# Side-chain changes in a helical minibinder for a Myxococcota prolyl isomerase

The binder covered a stretch of strands and loops on a peptidyl-prolyl cis-trans isomerase from Myxococcota, a surface mixing hydrophobic side chains with polar groups. All structures and binding effects described here were predicted, and none were measured.

Target: MKVSAGHFVRIDCELRVSGGEIIESSSKTGPVEYKHGAGQILDALEARLVSMSVGDEKKGIIPAAEAFGAASAQPAMTIPRASFPSDAKLEVGGRFEAKSPQGAPLVLNVVSVDADTVTAKAVHPLADKDLEFRVKVLAIRPPPPPVPKSPTEELELTELTDAD

Starting binder, 87 residues: SDEEESLEFKNFLISIMKFSLKVKFEESKKKGDSKKEIKKILEKFVKQFRDEFIFFFFGHPNGPKYIEEYLKEMDSFIKKILKENSQ

In silico complex, binder last:
């Protein structure tokens, strides 16, 4: 069985900045299970898993353009002004941080400030960076079979007559 | 615990996204965009922000589940916004 859309795939993985620090490793957190084609992992990594079989291992480089892209291309979000510290200087070009469970903060660059809201772009720590990956497929579970469209034409008549 | 902190951070990100979706909806409505156009704009924004969830939860045992929950919750929220403003 080979990895394809709709499969539930369990992987060991390691992701790092090319020539730099390890970002994530399954040796610390355990294997990851995802649904292929559901946008649950980085698209470029998912694309490199296509047609792999259980036990297969792959390593390589994901260029920045295929990974998290350019810092300038990050989407902007609108945040209530009340979510910022009351004494904060909210200015265009300002930078704010929110602590994350991984240790790497969510960093926000202010794009605009209105009376009640702040528009900010997330600074993606991996923007403009090539990524090195290593992945091994541990298990593949296929999607459930499709349900027949006309069950009344083939099945229900026989079930109604099985009582003795 | 690390599981509680991860859940709290996930919920924080979802809260920000819901607020951002409401603002984008109101902006698009003021411009006279159709319901179909508004839906497309909101769905594109949800997809663009997905990469933040992927980054912060990559390698986390519940990461793909949190991203699945994010996508489902945003889809439900968009449908709710569009339905409540339908007449």
């Amino acid at each position: 069985m080979k990895v394809s859309a709709g499969h539930f795939v369990r992987i060991d993985c390691e992701l790092r900045v090319s020539g730099g620090e390890i970002i994530e490793s399954s040796s610390k957190t355990g294997p990851v299970e995802y649904k292929h084609g559901a946008g649950q992992i980085l698209d470029a990594l998912e694309a490199r898993l296509v047609s792999m079989s259980v036990g297969d291992e792959k390593k390589g480089i994901i260029p920045a353009a295929e990974a998290f892209g350019a810092a300038s291309a990050q989407p902007a979000m609108t945040i209530p002004r009340a979510s910022f510290p009351s004494d904060a200087k909210l200015e265009v070009g300002g930078r704010f941080e929110a602590k994350s469970p991984q240790g790497a903060p969510l960093v926000l660059n202010v794009v605009s400030v209105d009376a009640d809201t702040v528009t900010a772009k997330a600074v993606h720590p991996l923007a403009d960076k090539d990524l090195e990956f290593r992945v091994k497929v541990l298990a593949i579970r296929p999607p459930p079979p499709p349900v027949p469209k006309s069950p009344t034409e083939e099945l229900e008549l026989t079930e109604l007559t099985d009582a003795d | 615990s690390d599981e509680e902190e991860s859940l709290e951070f996930k919920n924080f990100l979802i809260s920000i996204m819901k607020f951002s979706l409401k603002v984008k909806f109101e902006e698009s409505k003021k411009k006279g965009d159709s319901k179909k156009e508004i839906k497309k704009i909101l769905e594109k924004f949800v997809k663009q922000f997905r990469d933040e969830f992927i980054f912060f939860f990559f390698g986390h045992p519940n990461g793909p589940k949190y991203i699945e929950e994010y996508l489902k919750e945003m889809d439900s929220f968009i449908k709710k916004i569009l339905k409540e403003n339908s007449q």

Each candidate was built on, and compared with, the template, meaning the best design up to that point. Substitutions always refer to the binder.

## E5N/S20P

E5N/S20P, both in helix 1, was computed to be unfavorable. Binder Glu5 had only grazed target Pro101, while binder Ser20 had hydrogen-bonded to target Thr78's backbone. No reliable pose emerged. Proline lacks serine's hydroxyl and may also have distorted the helix.

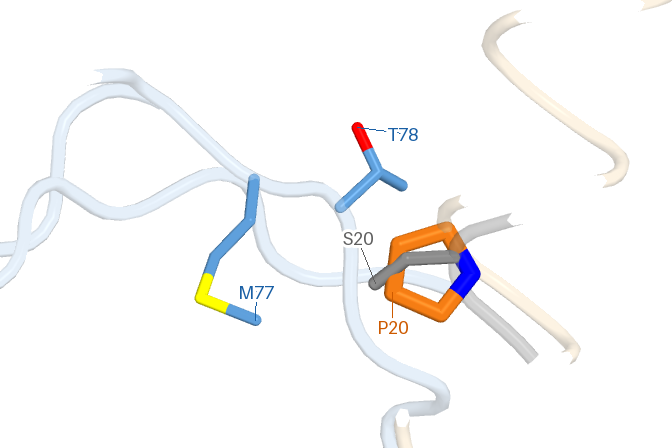
S20P beside target Met77 and Thr78, with the old side chain gray, the new one orange and target residues blue. Throughout, dashed lines are the polar contacts of just the one model drawn; only those that persist from model to model count as bonds in the text.

## F9Y/F58Y

The F9Y/F58Y candidate was also computed to be unfavorable. In helix 1, Tyr9 kept phenylalanine's contacts with target Ser100 and Pro101 and added Lys99. In the binder's loop, Tyr58 touched target Ile23 instead of Cys13, Leu15, Glu24 and Leu45. Its hydroxyl may have fitted poorly in that largely hydrophobic recess.

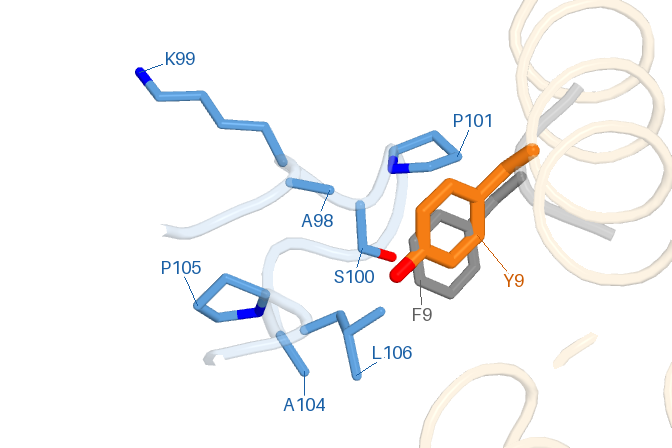
F9Y with target Lys99, Ser100 and Pro101.

## F58L/P64A

F58L/P64A was computed to be neutral and was not kept. Loop residue Leu58 retained only target Leu15 and Glu24. In helix 3, Ala64 kept target Tyr34 and Gln40 but lost Val32 and Glu33. The original rings therefore seemed dispensable.

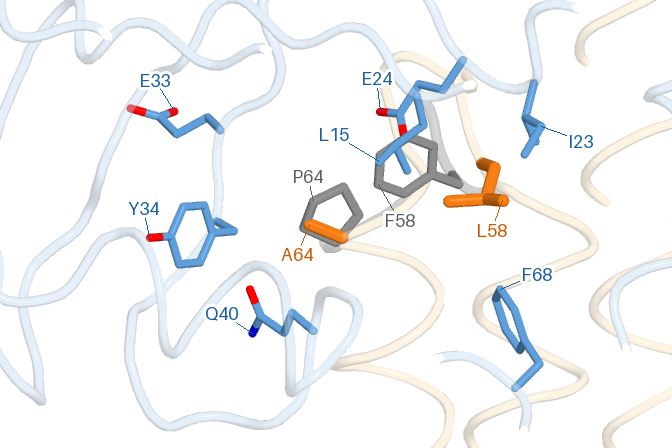
F58L/P64A with target Leu15, Glu24, Tyr34 and Gln40.

## F45N/I67P

For F45N/I67P, the computed effect was strongly unfavorable. Phe45 in helix 2 had rested against target Met77, and Ile67 in helix 3 against target Gln40. The candidate could not be placed with confidence. Losing a hydrophobic ring or putting proline into a helix could each explain that.

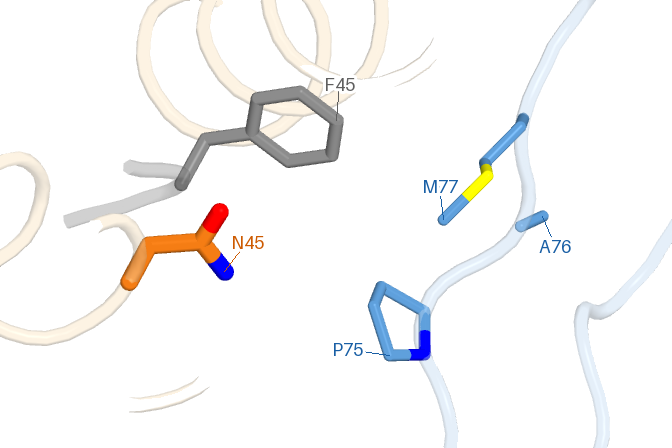
F45N near target Pro75, Ala76 and Met77.

## F49L/G59N

F49L/G59N was computed to be favorable and became the template. In helix 2, Leu49 kept phenylalanine's contact with target Met77 and added Pro75, suggesting that an aliphatic chain fitted this patch well. In the loop, Asn59 lay against target Glu24, replacing glycine's backbone hydrogen bond to target Thr29.

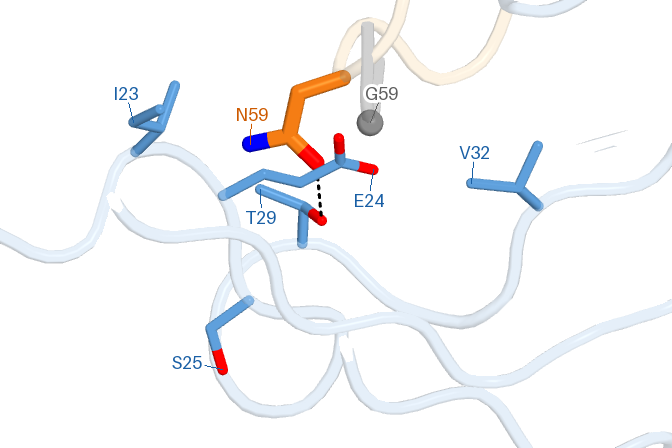
G59N with target Glu24, Ser25 and Thr29.

## S6L/F55S/E68S

Combining S6L/F55S/E68S made little computed difference, and the template stayed. In helix 2, Ser55 kept target His124 but lost Phe68, Pro125 and Leu126. Leu6 in helix 1 reached target Gln102 as well as Pro101, and Ser68 in helix 3 settled against target Gln40. These gains may have offset the missing ring.

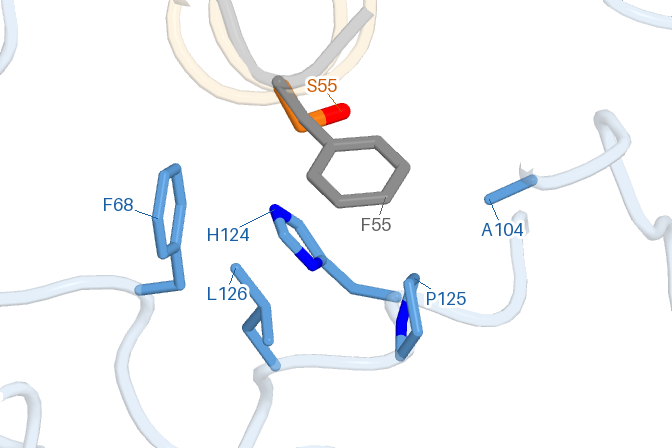
F55S with target Phe68, His124, Pro125 and Leu126.

## E5R/L49F

The computed outcome of E5R/L49F was unfavorable. Arg5 in helix 1 found no stable partner. Restoring Phe49 in helix 2 kept target Met77 but gave up Pro75, again suggesting that an aliphatic chain suited this spot, although neither substitution was tested alone.

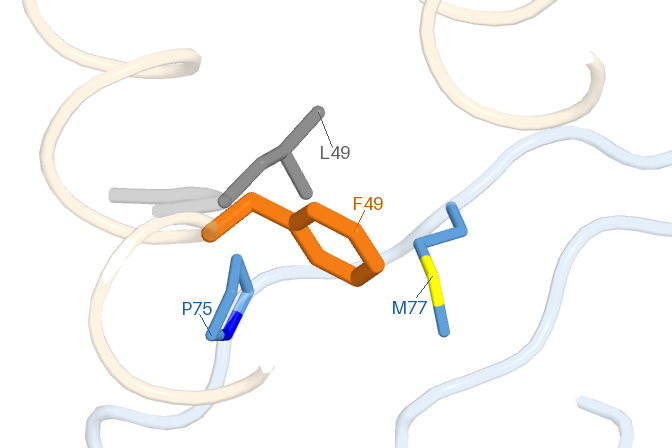
L49F with target Pro75 and Met77.

## S20F/F58H

S20F/F58H was computed to be strongly unfavorable. No dependable pose was found. Phenylalanine in helix 1 could not reproduce Ser20's hydrogen bond to target Thr78 and may have crowded that strand. Histidine put a polar ring where the loop's Phe58 had met target Leu15, Ile23 and Glu24.

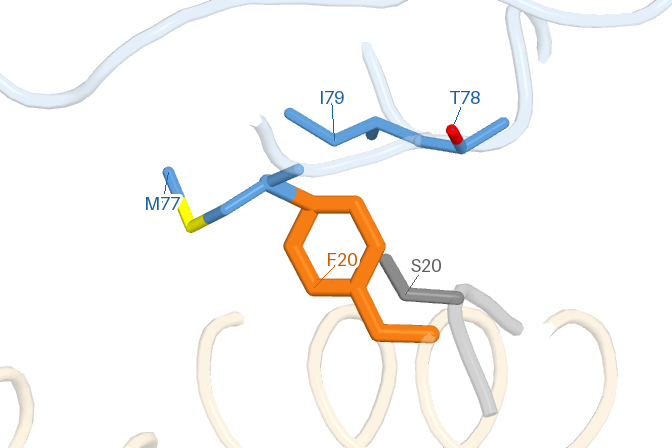
S20F beside target Met77, Thr78 and Ile79.

## D2K/E52H/F55Y

With D2K/E52H/F55Y the computed effect was favorable, and all were carried forward. In helix 2, His52 nestled against target Pro75, Ala122 and His124, which glutamate had only brushed, so a ring plausibly filled the space better. Binder Tyr55 kept target His124, Pro125 and Leu126, trading Phe68 for Ala104. Position 2 in helix 1 had no lasting contact before or after.

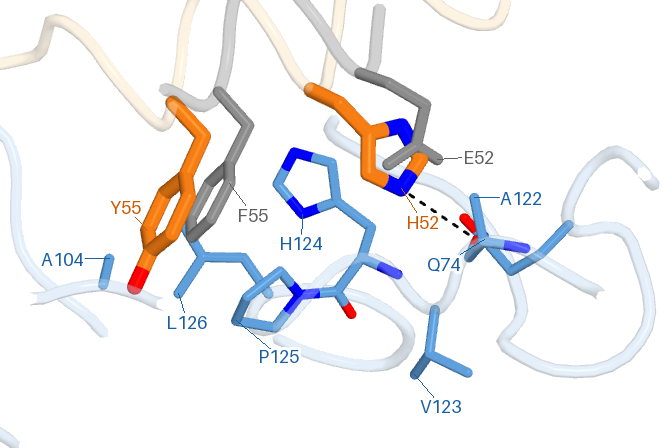
F55Y/E52H with target Ala104, Ala122, His124, Pro125 and Leu126.

## L49M/P64V

L49M/P64V, computed to be favorable, gave the next template. In helix 2, Met49 extended beyond target Pro75 and Met77 to Ala122, as its longer, flexible chain might allow. In helix 3, Val64 sat against target Tyr34 and Gln40, where proline had by then made only glancing contacts. Binder Asn59 also gained a backbone hydrogen bond to target Glu24.

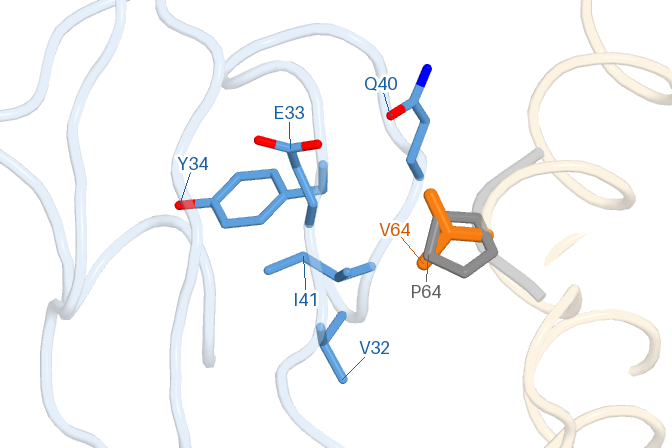
P64V with target Tyr34 and Gln40.

## F56H/F57Y

At the end of helix 2, F56H/F57Y was computed to be unfavorable. His56 preserved phenylalanine's contacts with target Ala104, Pro105 and Leu106 and added hydrogen bonds to the Ala104 and Leu106 backbone. Binder Tyr57 lost a faint contact with target Gln102, and binder Asn59 lost its backbone bond to target Glu24. The new bonds may not have repaid the cost of burying a polar ring.

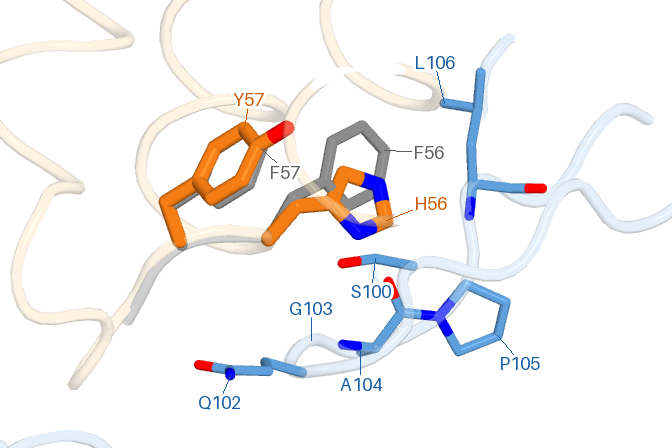
F56H/F57Y with target Gln102, Ala104, Pro105 and Leu106.

## D51L/F58S

The pair D51L/F58S was computed to be favorable and entered the template. In helix 2, Leu51 kept aspartate's contact with target Phe68 and backbone bond to target His124, probably benefiting from having no charge beside that aromatic ring. Loop residue Ser58 gave up target Leu15, Glu24 and Phe68 but still touched Ile23, now hydrogen-bonding to its backbone. Binder Arg50 and Tyr55 gained hydrogen bonds to target Ile41 and Glu21, respectively.

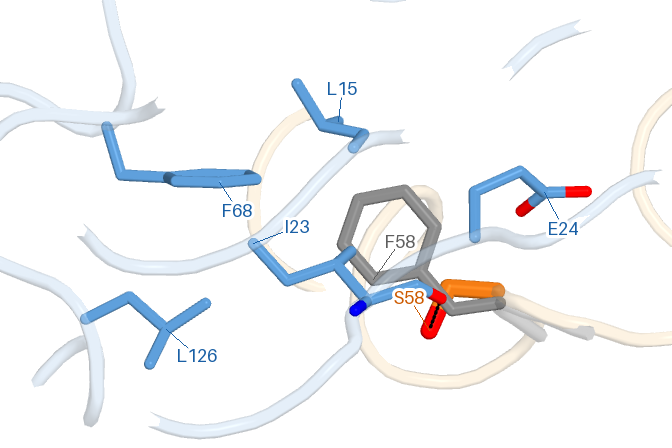
F58S with target Leu15, Ile23, Glu24 and Phe68.

## F56L/H60D

F56L/H60D came out neutral in the computation and was set aside. Leu56 in helix 2 kept the contacts with target Ala104, Pro105 and Leu106 and the backbone bond to Ser100, suggesting that hydrophobicity mattered more than aromaticity. Loop residue Asp60 touched target Gln102, as histidine had.

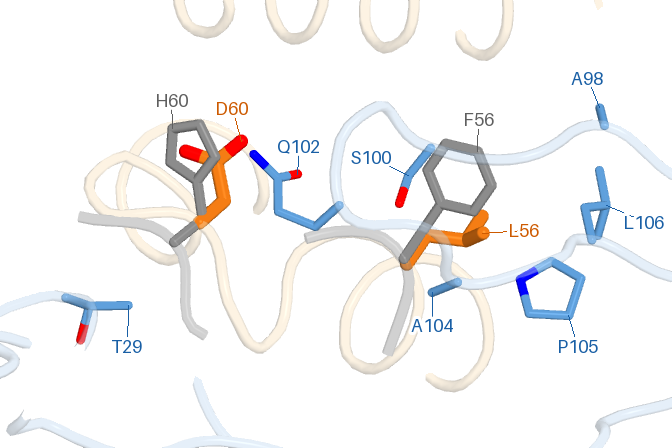
F56L/H60D with target Ser100, Gln102, Ala104, Pro105 and Leu106.

## L82I/K83H/E84Q

Near the end of helix 3, L82I/K83H/E84Q had no appreciable computed effect and was not adopted. These positions made no persistent target contact before or after, which probably explains the indifference.

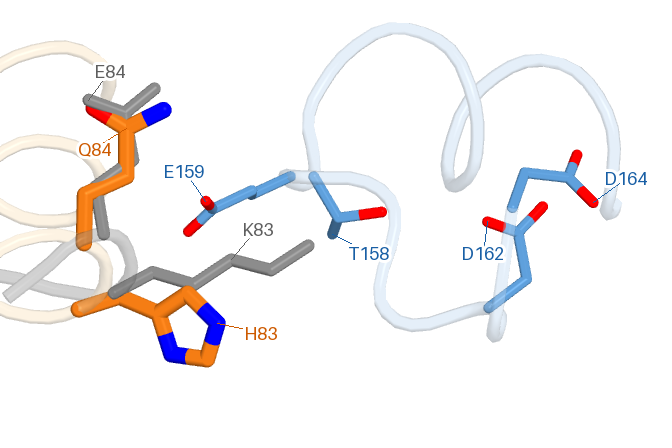
K83H/E84Q with target Thr158, Glu159, Asp162 and Asp164.

## F9L/N59W/E68L

F9L/N59W/E68L was computed to be unfavorable. In helix 1, Leu9 kept target Pro101 but lost Lys99 and Ser100. Loop residue Trp59 abandoned asparagine's hydrogen bonds to target Glu24 and Ser25, instead bonding to Ser100 and lying against Pro101 and Gln102, possibly a poor exchange. Leu68 in helix 3 still met target Gln40.

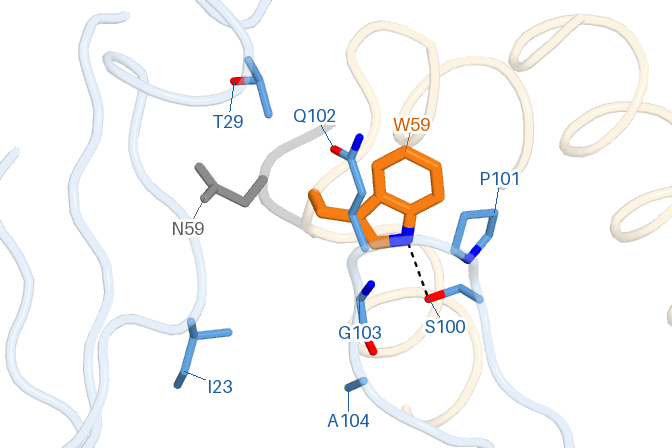
N59W with target Ser100, Pro101 and Gln102.

## The resulting design and the target's preferences

The best design was the D51L/F58S candidate, carrying D2K/F49M/D51L/E52H/F55Y/F58S/G59N/P64V relative to the start. Its predicted binding was far more favorable than the starting binder's, and its interface was modelled with confidence.

Final binder: SKEEESLEFKNFLISIMKFSLKVKFEESKKKGDSKKEIKKILEKFVKQMRLHFIYFFSNHPNGVKYIEEYLKEMDSFIKKILKENSQ

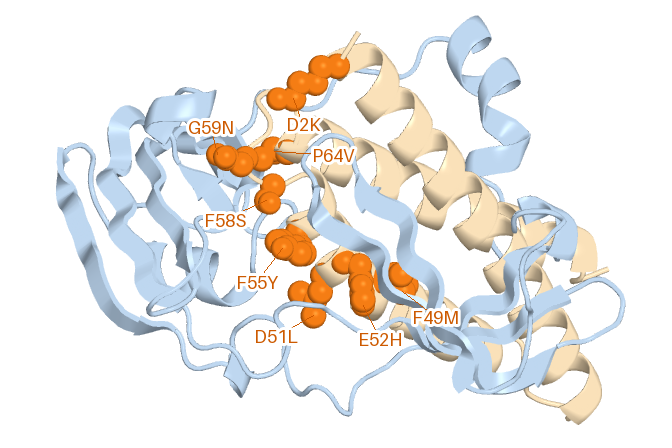
The final complex, with the target pale blue, the binder pale orange and side chains differing from the start as orange spheres.

Substitutions were always tested in groups, so individual preferences remain inferences. The predictions favored a largely hydrophobic face on binder helix 2: Phe45 and an aliphatic residue at 49 over target Pro75 and Met77, Leu51 against target Phe68, and phenylalanine or leucine at 56 against target Pro105 and Leu106. Binder His52 and Tyr55 supplied rings around target His124. On either side, binder Phe9 covered target Pro101, and binder Val64 and Ile67 met target Gln40.

Compact polar residues were favored along the target's backbone, with binder Ser20 at target Thr78 and binder Ser58 and Asn59 at target Ile23 to Ser25. Binder Arg50 added a salt bridge to target Asp43.

The predictions argued against helical prolines at binder positions 20 and 67, bulky rings at 20 and 59, asparagine at 45, and polar rings at 56 and 58.